Interviewer: An alanine at the end of a helix, right beside a lysine, marks this site on the bacterial putative translation initiation factor SUI1. The binder is a nanobody, and both chains are numbered sequentially.

Target: MSDDSLVYSTGSGRINQQKEKSITPSDGYARVRRETKGRKGKGVIVISGLGLDNKALKELAKKLKKTCGSGGSVVDETIEVQGDKRDVIQQVLEKAGFKVKFTGG

Starting nanobody: QVQLVESGGGLVQAGGSLRLSCAASGSIDFLGGMGWYRQAPGKQRDFLAVIAFGGRTEYADSVKGRFTISRDNAKNTAYLQMNSLKVEDTAVYYCAASDDVYEEMKYWGQGTQVTVSS

Folding the sequences together gives this model.
């Protein structure tokens, strides 16, 4: 019986304390925004609000990178995909069962 | 090419519970949807439940409240928890999967027998 919720590991003073292991609950919407700050005009699309654990985030990120033909990574509870292929990303997310909101503001 | 293998079927008394598992293997790219169907002898295959990669679920009215679908995306495995089983639930249960949760199921398992006795 494994129970990750009992052991948290974050920060220097609490290295073996499991993070709250609270996945921010999703309302069914993936939130998609473009970010260009500090990136020399090569934007990145940031996807949040997914409500997925780290393993599932990595699987979705792999699909997004493959479909977009670009780089990307999982950062905290978000996925960053290089480039600006917003429509392709939307299609992948919808096929995975998310509704999509663009939060470019 | 994706292969689906069901397990967990068997004989159970009415009122009992059973948990089915469906493991996907092979050349898996991405399974946007996984679901469960069943077919009794001489009848058409009935939809039971589907779960999207993102966790959204849908159920047939006939099993809502008694059956619960879940999945482990890292293992490409889906589960069907069946509670309050009735003799009418006797059937071969099939796992199915699709690349897109909103498209027809593309991959089908061979089925596992569930028999509910009174």
């Amino acid at each position: 019986m494994s129970d990750d919720s009992l052991v948290y590991s974050t920060g220097s003073g609490r290295i073996n304390q499991q993070k709250e292991k609270s996945i921010t609950p999703s309302d069914g919407y993936a939130r998609v925004r473009r970010e260009t700050k500090g990136r020399k005009g090569k934007g990145v699309i940031v996807i949040s609000g997914l409500g997925l654990d780290n393993k599932a985030l990595k699987e979705l990120a792999k699909k997004l990178k493959k479909t977009c033909g670009s780089g990307g990574s999982v950062v905290d509870e978000t996925i960053e995909v290089q480039g600006d292929k917003r429509d392709v990303i939307q299609q992948v997310l919808e096929k995975a069962g998310f509704k999509v909101k663009f939060t470019g503001g | 090419q994706v292969q689906l293998v069901e397990s967990g079927g068997g004989l159970v008394q009415a009122g009992g519970s059973l948990r089915l598992s469906c493991a996907a293997s092979g050349s898996i790219d991405f399974l946007g949807g996984m679901g469960w169907y069943r077919q009794a002898p001489g009848k058409q295959r009935d939809f039971l439940a589907v779960i999207a990669f993102g966790g959204r679920t849908e159920y047939a009215d006939s099993v809502k409240g008694r059956f619960t679908i879940s999945r482990d995306n890292a293992k490409n495995t889906a589960y069907l928890q069946m509670n309050s089983l009735k003799v009418e639930d006797t059937a071969v249960y099939y796992c199915a999967a699709s690349d897109d949760v909103y498209e027809e199921m593309k991959y089908w398992g061979q089925g596992t027998q569930v028999t509910v006795s009174s």

How do they meet?

Designer: Every structure and binding change here is a computational prediction, not an observation. That alanine is the target's Ala96, next to Lys95. The nanobody's CDR2 and CDR3 loops hydrogen-bond to their backbone, while CDR1 reaches another helical stretch bearing Leu60 and Lys63.

Interviewer: The first trial changes the binder's phenylalanine 30 to isoleucine and glycine 32 to phenylalanine. What do those CDR1 residues touch?

Designer: Phe30 rests on the target's Leu60, Lys63 and Ala96; Gly32 grazes Lys95 and Ala96. The pair is predicted to bind more tightly and becomes the running best. The pose shifts, costing the binder's Gly54 its backbone bond to Ala96. Ile30 meets the target's Glu59, Leu60 and Lys63, while Phe32 covers Leu60, Val92, Lys95 and Ala96. Burying that largely nonpolar patch probably helps, though this trial cannot divide the credit.

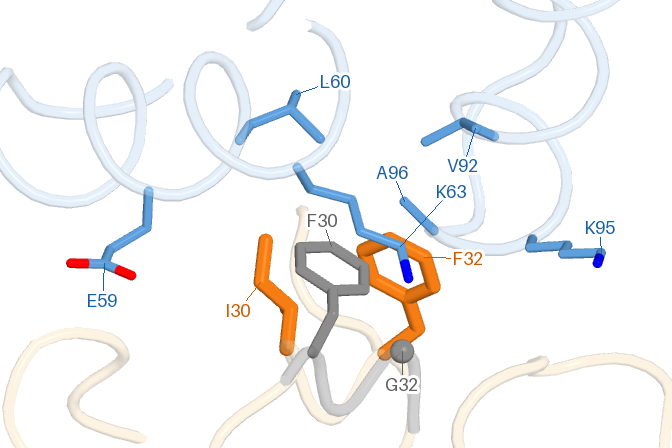
Phenylalanine 30 to isoleucine and glycine 32 to phenylalanine near Leu60, Val92 and Ala96, with old side chains gray, new ones orange and target residues blue. In every panel, a dashed line is a polar contact in that particular model; the discussion ignores those that don't recur across predictions.

Interviewer: What about aspartate 29 to glutamate, glycine 54 to arginine, aspartate 100 to lysine and tyrosine 102 to arginine?

Designer: Asp29 forms salt bridges with the target's Lys63 and Lys66. Gly54 skims Leu52, Ala96 and Phe98, Asp100 lies against Lys95, and Tyr102 brushes Glu94. The calculation strongly disfavors the set, and no reliable pose emerges. Added positive charge may suit this lysine-rich surface poorly.

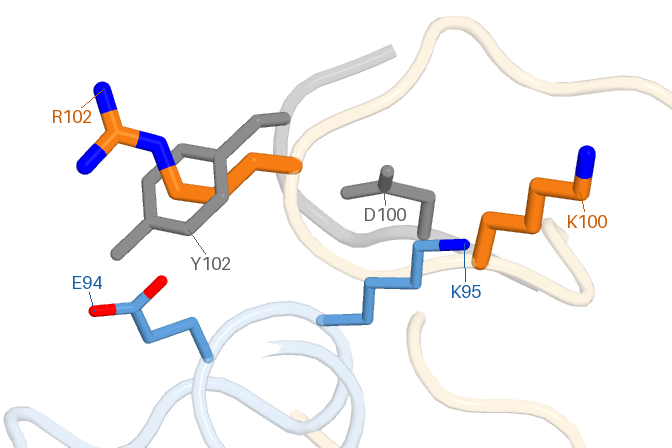
Tyrosine 102 to arginine and aspartate 100 to lysine, overlaid on the earlier pose by the target's Glu94 and Lys95.

Interviewer: And glycine 54 to valine with arginine 56 to leucine, in CDR2?

Designer: Gly54 has only those light contacts, and Arg56 just reaches the target's Gly97. This variant is predicted to bind more weakly. Val54 gains a backbone bond to the target's Ala96 and packs against Gly97 and Phe98, Leu56 still grazes Gly97, and the binder's framework Ala74 bonds to Lys55. Those gains don't explain the loss.

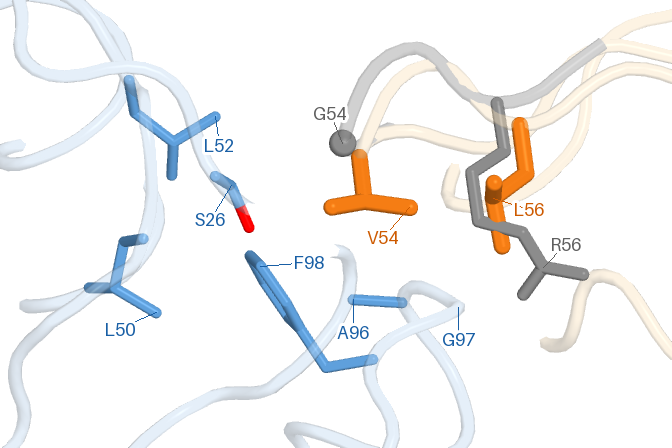
Glycine 54 to valine and arginine 56 to leucine beside the target's Ala96, Gly97 and Phe98.

Interviewer: How does phenylalanine 53 to tyrosine fare?

Designer: Phe53, in CDR2, sits against the target's Leu52, Ala56 and Leu60. The mutation is predicted to stabilize the complex and is carried forward. Tyr53 keeps the Leu52 and Ala56 packing and hydrogen-bonds to Ala56's backbone. Its hydroxyl likely adds a polar anchor while preserving the ring.

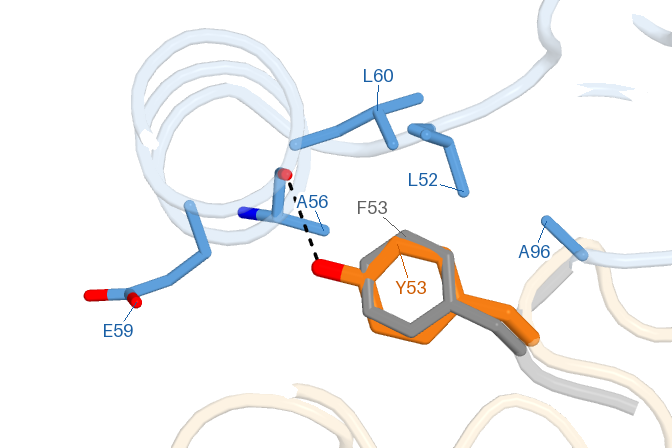
Phenylalanine 53 to tyrosine among the target's Leu52, Ala56 and Leu60.

Interviewer: Suppose we combine phenylalanine 32 to isoleucine with aspartate 100 to arginine.

Designer: Phe32 covers the target's Leu60, Val92, Lys95 and Ala96, and Asp100 leans on Lys95. Together the mutations are predicted to be highly deleterious, leaving no dependable pose. Losing the ring or bringing positive charge to Lys95 could each be responsible.

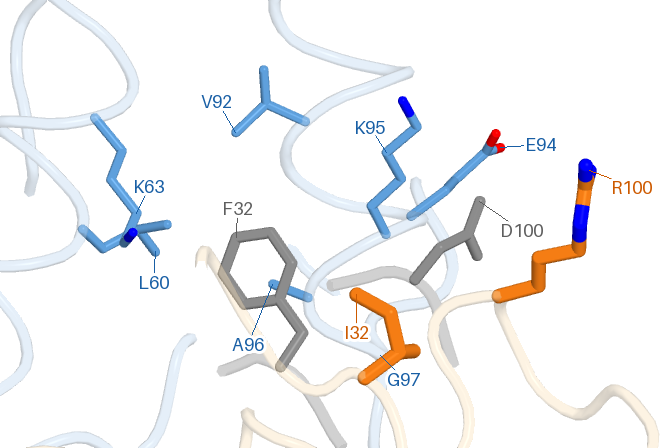
Phenylalanine 32 to isoleucine and aspartate 100 to arginine near the target's Leu60, Val92 and Lys95.

Interviewer: What happens with aspartate 100 to serine alone?

Designer: Asp100 contacts the target's Lys95 from CDR3. Serine is disfavored by the calculation. It still touches Lys95, but the pose moves. A negative charge near that lysine probably helps, even without a modelled salt bridge.

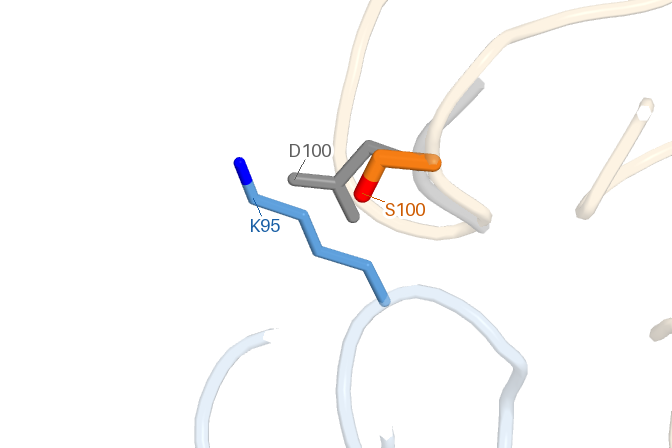
Aspartate 100 to serine next to the target's Lys95.

Interviewer: And alanine 52 to methionine?

Designer: The binder's Ala52, in CDR2, lightly touches the target's Ala96 and Gly97. Methionine is predicted to destabilize the complex severely, and the model cannot place the binder with confidence. There may be no room for a long side chain so near the target's backbone.

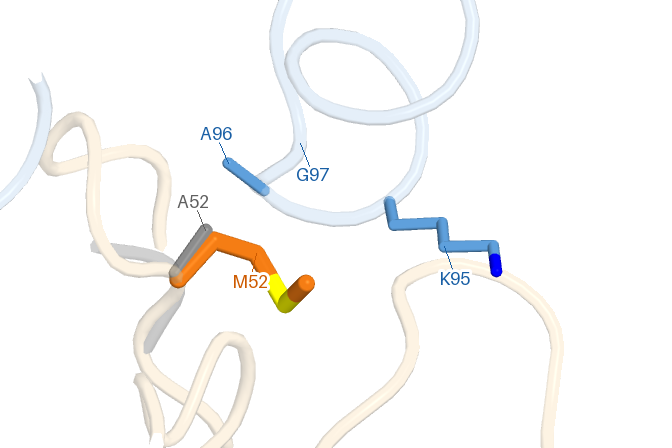
Alanine 52 to methionine, overlaid on the earlier pose by the target's Lys95, Ala96 and Gly97.

Interviewer: Take isoleucine 30 to leucine with phenylalanine 32 to glycine.

Designer: Ile30 rests on the target's Glu59 and Leu60, beside Phe32 on its nonpolar patch. The pair is predicted to bind more weakly. In a shifted pose, Leu30 meets the target's Lys63 and Lys95, while Gly32 only skims Lys95 and Ala96. The binder's Asp29 and Gly54 gain hydrogen bonds, but Tyr53 loses its bond to the target's Ala56, and the binder's Arg56 nears the target's like-charged Lys99. The missing ring may let the binder slide.

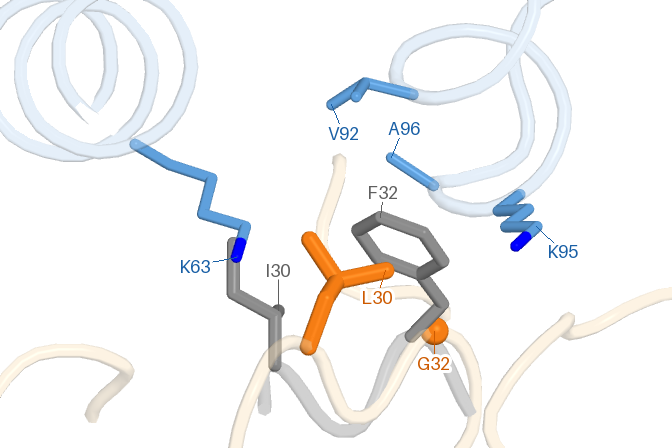
Isoleucine 30 to leucine and phenylalanine 32 to glycine near the target's Lys63, Lys95 and Ala96, with the old binder overlaid on the new pose.

Interviewer: What does isoleucine 30 to arginine do?

Designer: Ile30 contacts the target's Glu59 and Leu60. The calculation heavily disfavors arginine and yields no trustworthy pose. Although Glu59 offers an opposite charge, a long cation probably fits badly between Leu60 and Lys63.

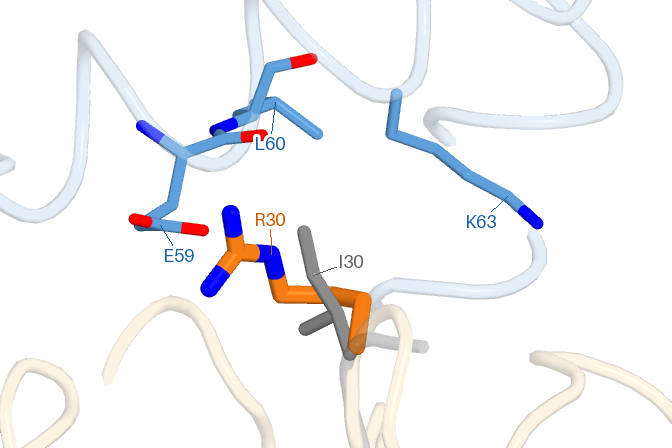
Isoleucine 30 to arginine, overlaid on the earlier pose by the target's Glu59, Leu60 and Lys63.

Interviewer: How about glycine 54 to serine?

Designer: Gly54 hardly reaches the target's Leu52, Ala96 and Phe98. Serine is predicted to be beneficial, giving a new running best. Ser54 makes a backbone bond with Ala96, hydrogen-bonds to Gly97's backbone, and packs against Gly97 and Phe98, although the binder's Val101 loses its packing on Ala96. Valine made similar contacts without the Gly97 bond, so a small hydroxyl side chain plausibly makes the difference.

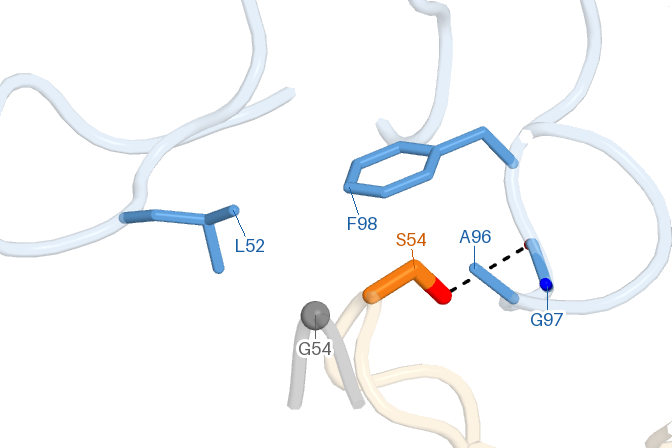
Glycine 54 to serine beside the target's Ala96, Gly97 and Phe98.

Interviewer: And isoleucine 30 to leucine by itself?

Designer: Ile30 still lies on the target's Glu59 and Leu60. The swap is predicted to be neutral, so isoleucine stays. Leu30 keeps only Glu59 as the pose shifts, suggesting that either aliphatic shape will serve.

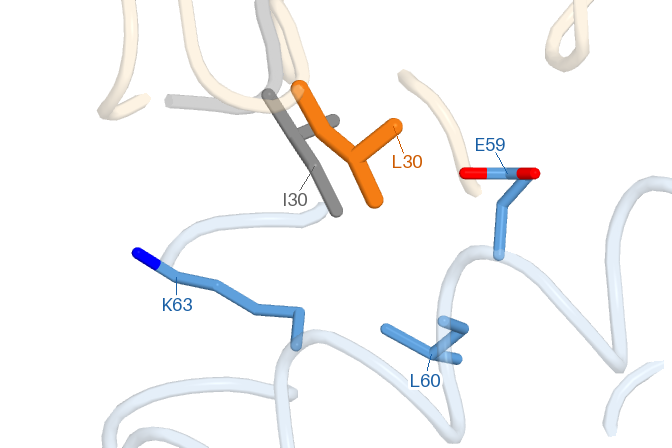
Isoleucine 30 to leucine near the target's Glu59, Leu60 and Lys63, with the old binder overlaid on the new pose.

Interviewer: Consider alanine 52 to aspartate, serine 54 to threonine, arginine 56 to alanine and aspartate 100 to isoleucine.

Designer: The binder's Ala52, Ser54 and Arg56 line the target's Ala96 to Phe98 stretch, where Ser54 hydrogen-bonds, and Asp100 touches Lys95. This combination is predicted to bind far more weakly, with no convincing pose. Crowding that stretch or removing the charge by Lys95 may contribute, but no mutation is isolated.

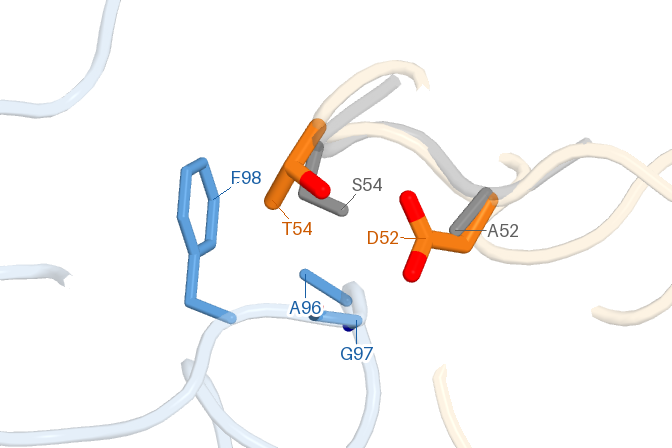
Serine 54 to threonine and alanine 52 to aspartate, overlaid on the earlier pose by the target's Ala96, Gly97 and Phe98.

Interviewer: What of arginine 56 to asparagine?

Designer: Arg56 just brushes the target's Gly97. The mutation is predicted to be deleterious. Asn56 does hydrogen-bond to Gly97's backbone, so the contacts leave this result unexplained.

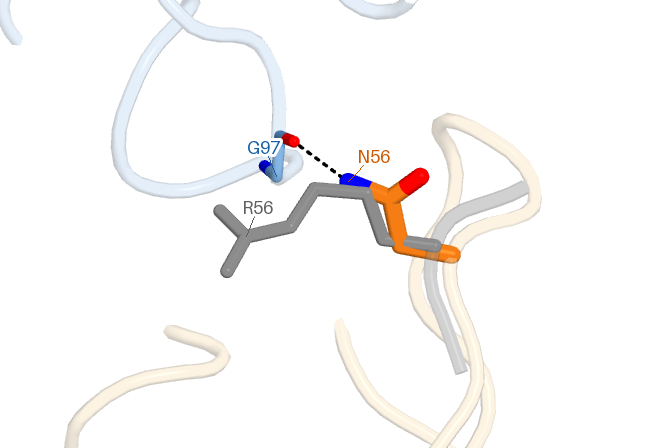
Arginine 56 to asparagine beside the target's Gly97.

Interviewer: Now tyrosine 53 to tryptophan, serine 54 to tryptophan, aspartate 99 to glutamine and aspartate 100 to histidine?

Designer: Tyr53 bonds to the target's Ala56 and Ala96, and Ser54 to Ala96 and Gly97. Asp99 grazes Lys95, and Asp100 rests on it. The set is predicted to destabilize the complex greatly, and no credible pose remains. Adjacent tryptophans probably overfill the space, though the lost acids may matter too.

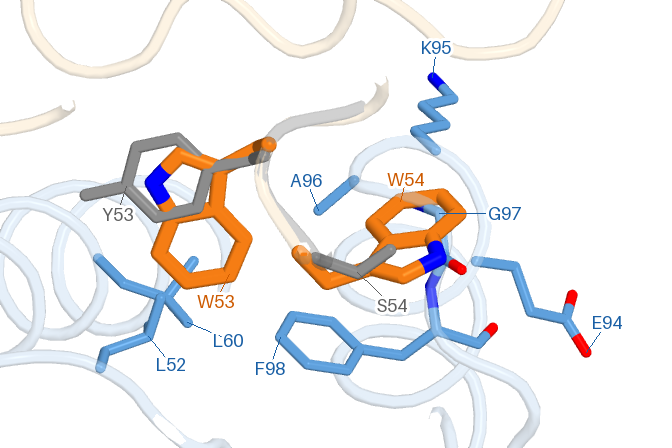
Tyrosine 53 to tryptophan and serine 54 to tryptophan, overlaid on the earlier pose by the target's Leu52, Leu60, Ala96 and Phe98.

Interviewer: What about phenylalanine 32 to glycine alone?

Designer: Phe32 spans the target's Leu60, Val92, Lys95 and Ala96. Its removal is disfavored by the calculation. Gly32 scarcely reaches Lys95 and Ala96, and the pose moves. The binder's Ile30 picks up Lys63, but Tyr53 loses its packing on the target's Ala56, and Val101 its packing on Lys95. The ring seems both to fill the patch and to steady the other loops.

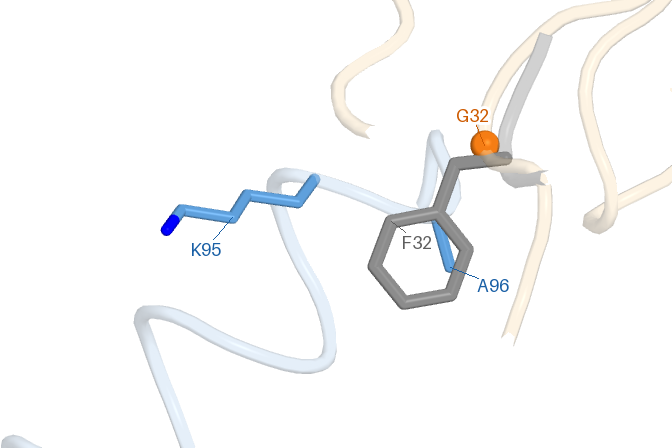
Phenylalanine 32 to glycine near the target's Lys95 and Ala96, with the old binder overlaid on the new pose.

Interviewer: And aspartate 29 to glutamate on its own?

Designer: Asp29, in CDR1, has a salt bridge with the target's Lys63. The mutation is predicted to be neutral, and aspartate is retained. The pose shifts and Glu29 only brushes Lys63, so that bridge may contribute little.

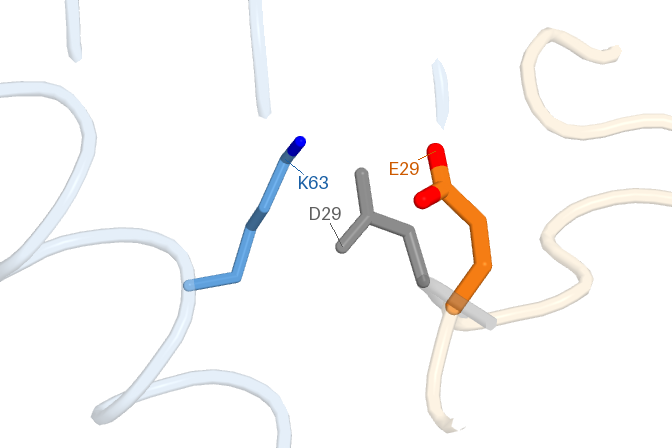
Aspartate 29 to glutamate by the target's Lys63, with the old binder overlaid on the new pose.

Interviewer: How does arginine 56 to asparagine do alongside aspartate 99 to leucine, tyrosine 102 to histidine and glutamate 103 to lysine?

Designer: Arg56, Asp99 and Tyr102 lightly touch the target's Gly97, Lys95 and Glu94 respectively; Glu103 has no lasting contact. The group is favored by the calculation and becomes the running best. Asn56 bonds to Gly97's backbone and His102 packs against Glu94, while Leu99 only grazes Lys95 and Lys103 makes no consistent contact. Since Asn56 alone was disfavored, the gain presumably depends on the CDR3 mutations, though none can be singled out.

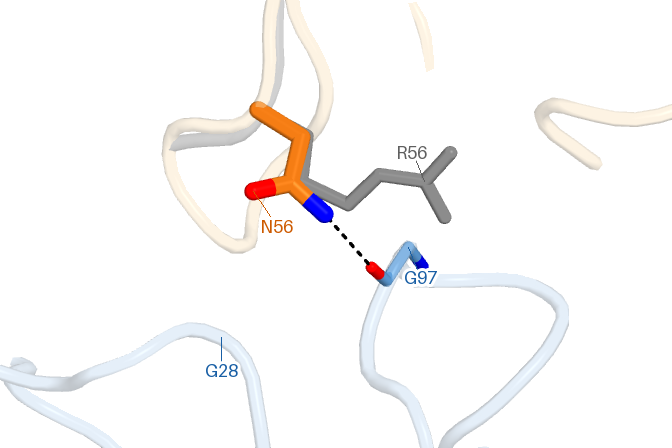
Arginine 56 to asparagine near the target's Gly28 and Gly97.

Interviewer: What does aspartate 100 to arginine do by itself?

Designer: Asp100 still sits against the target's Lys95. Arginine is predicted to be strongly deleterious. The binder adopts a different pose, with Arg100 hardly touching Lys95. Repulsion is the likely cause, consistent with the milder penalty for uncharged serine.

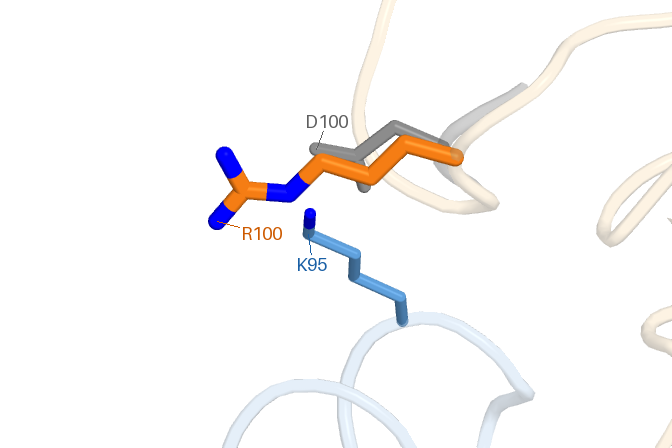
Aspartate 100 to arginine by the target's Lys95, with the old binder overlaid on the new pose.

Interviewer: Which design is best overall?

Designer: The one that gains Ile30, Phe32, Tyr53, Ser54, Asn56, Leu99, His102 and Lys103. It is predicted to bind far more tightly than the starting nanobody, with a confidently modelled interface.

Final nanobody: QVQLVESGGGLVQAGGSLRLSCAASGSIDILFGMGWYRQAPGKQRDFLAVIAYSGNTEYADSVKGRFTISRDNAKNTAYLQMNSLKVEDTAVYYCAASLDVHKEMKYWGQGTQVTVSS

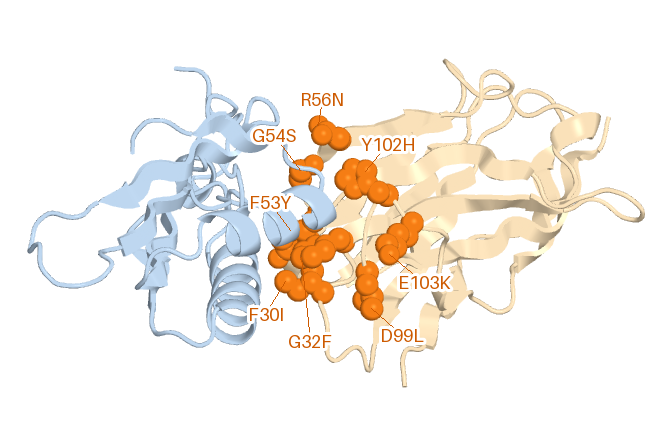
The whole final complex, with the target pale blue, the binder pale orange and side chains that differ from the start as orange spheres.

Interviewer: So what does this target want from a binder?

Designer: The predictions favor a binder that wraps around the target's Lys95, Ala96 and Gly97. They favor phenylalanine at binder position 32 over the Leu60 and Val92 patch, with an aliphatic residue at 30. Tyrosine at 53 and serine at 54 supply hydrogen bonds to the target's backbone, as does the main chain of the binder's Val101. Position 100 prefers aspartate beside Lys95, while 29 accepts either acid. Asn56 and His102 are supported only as part of their group.

The calculation disfavors arginine at 30 or 100, losing the ring at 32, and bulk at 52. Large residues at 54 also look risky, though they appear only in combinations. An added hydrogen bond does not by itself guarantee tighter predicted binding.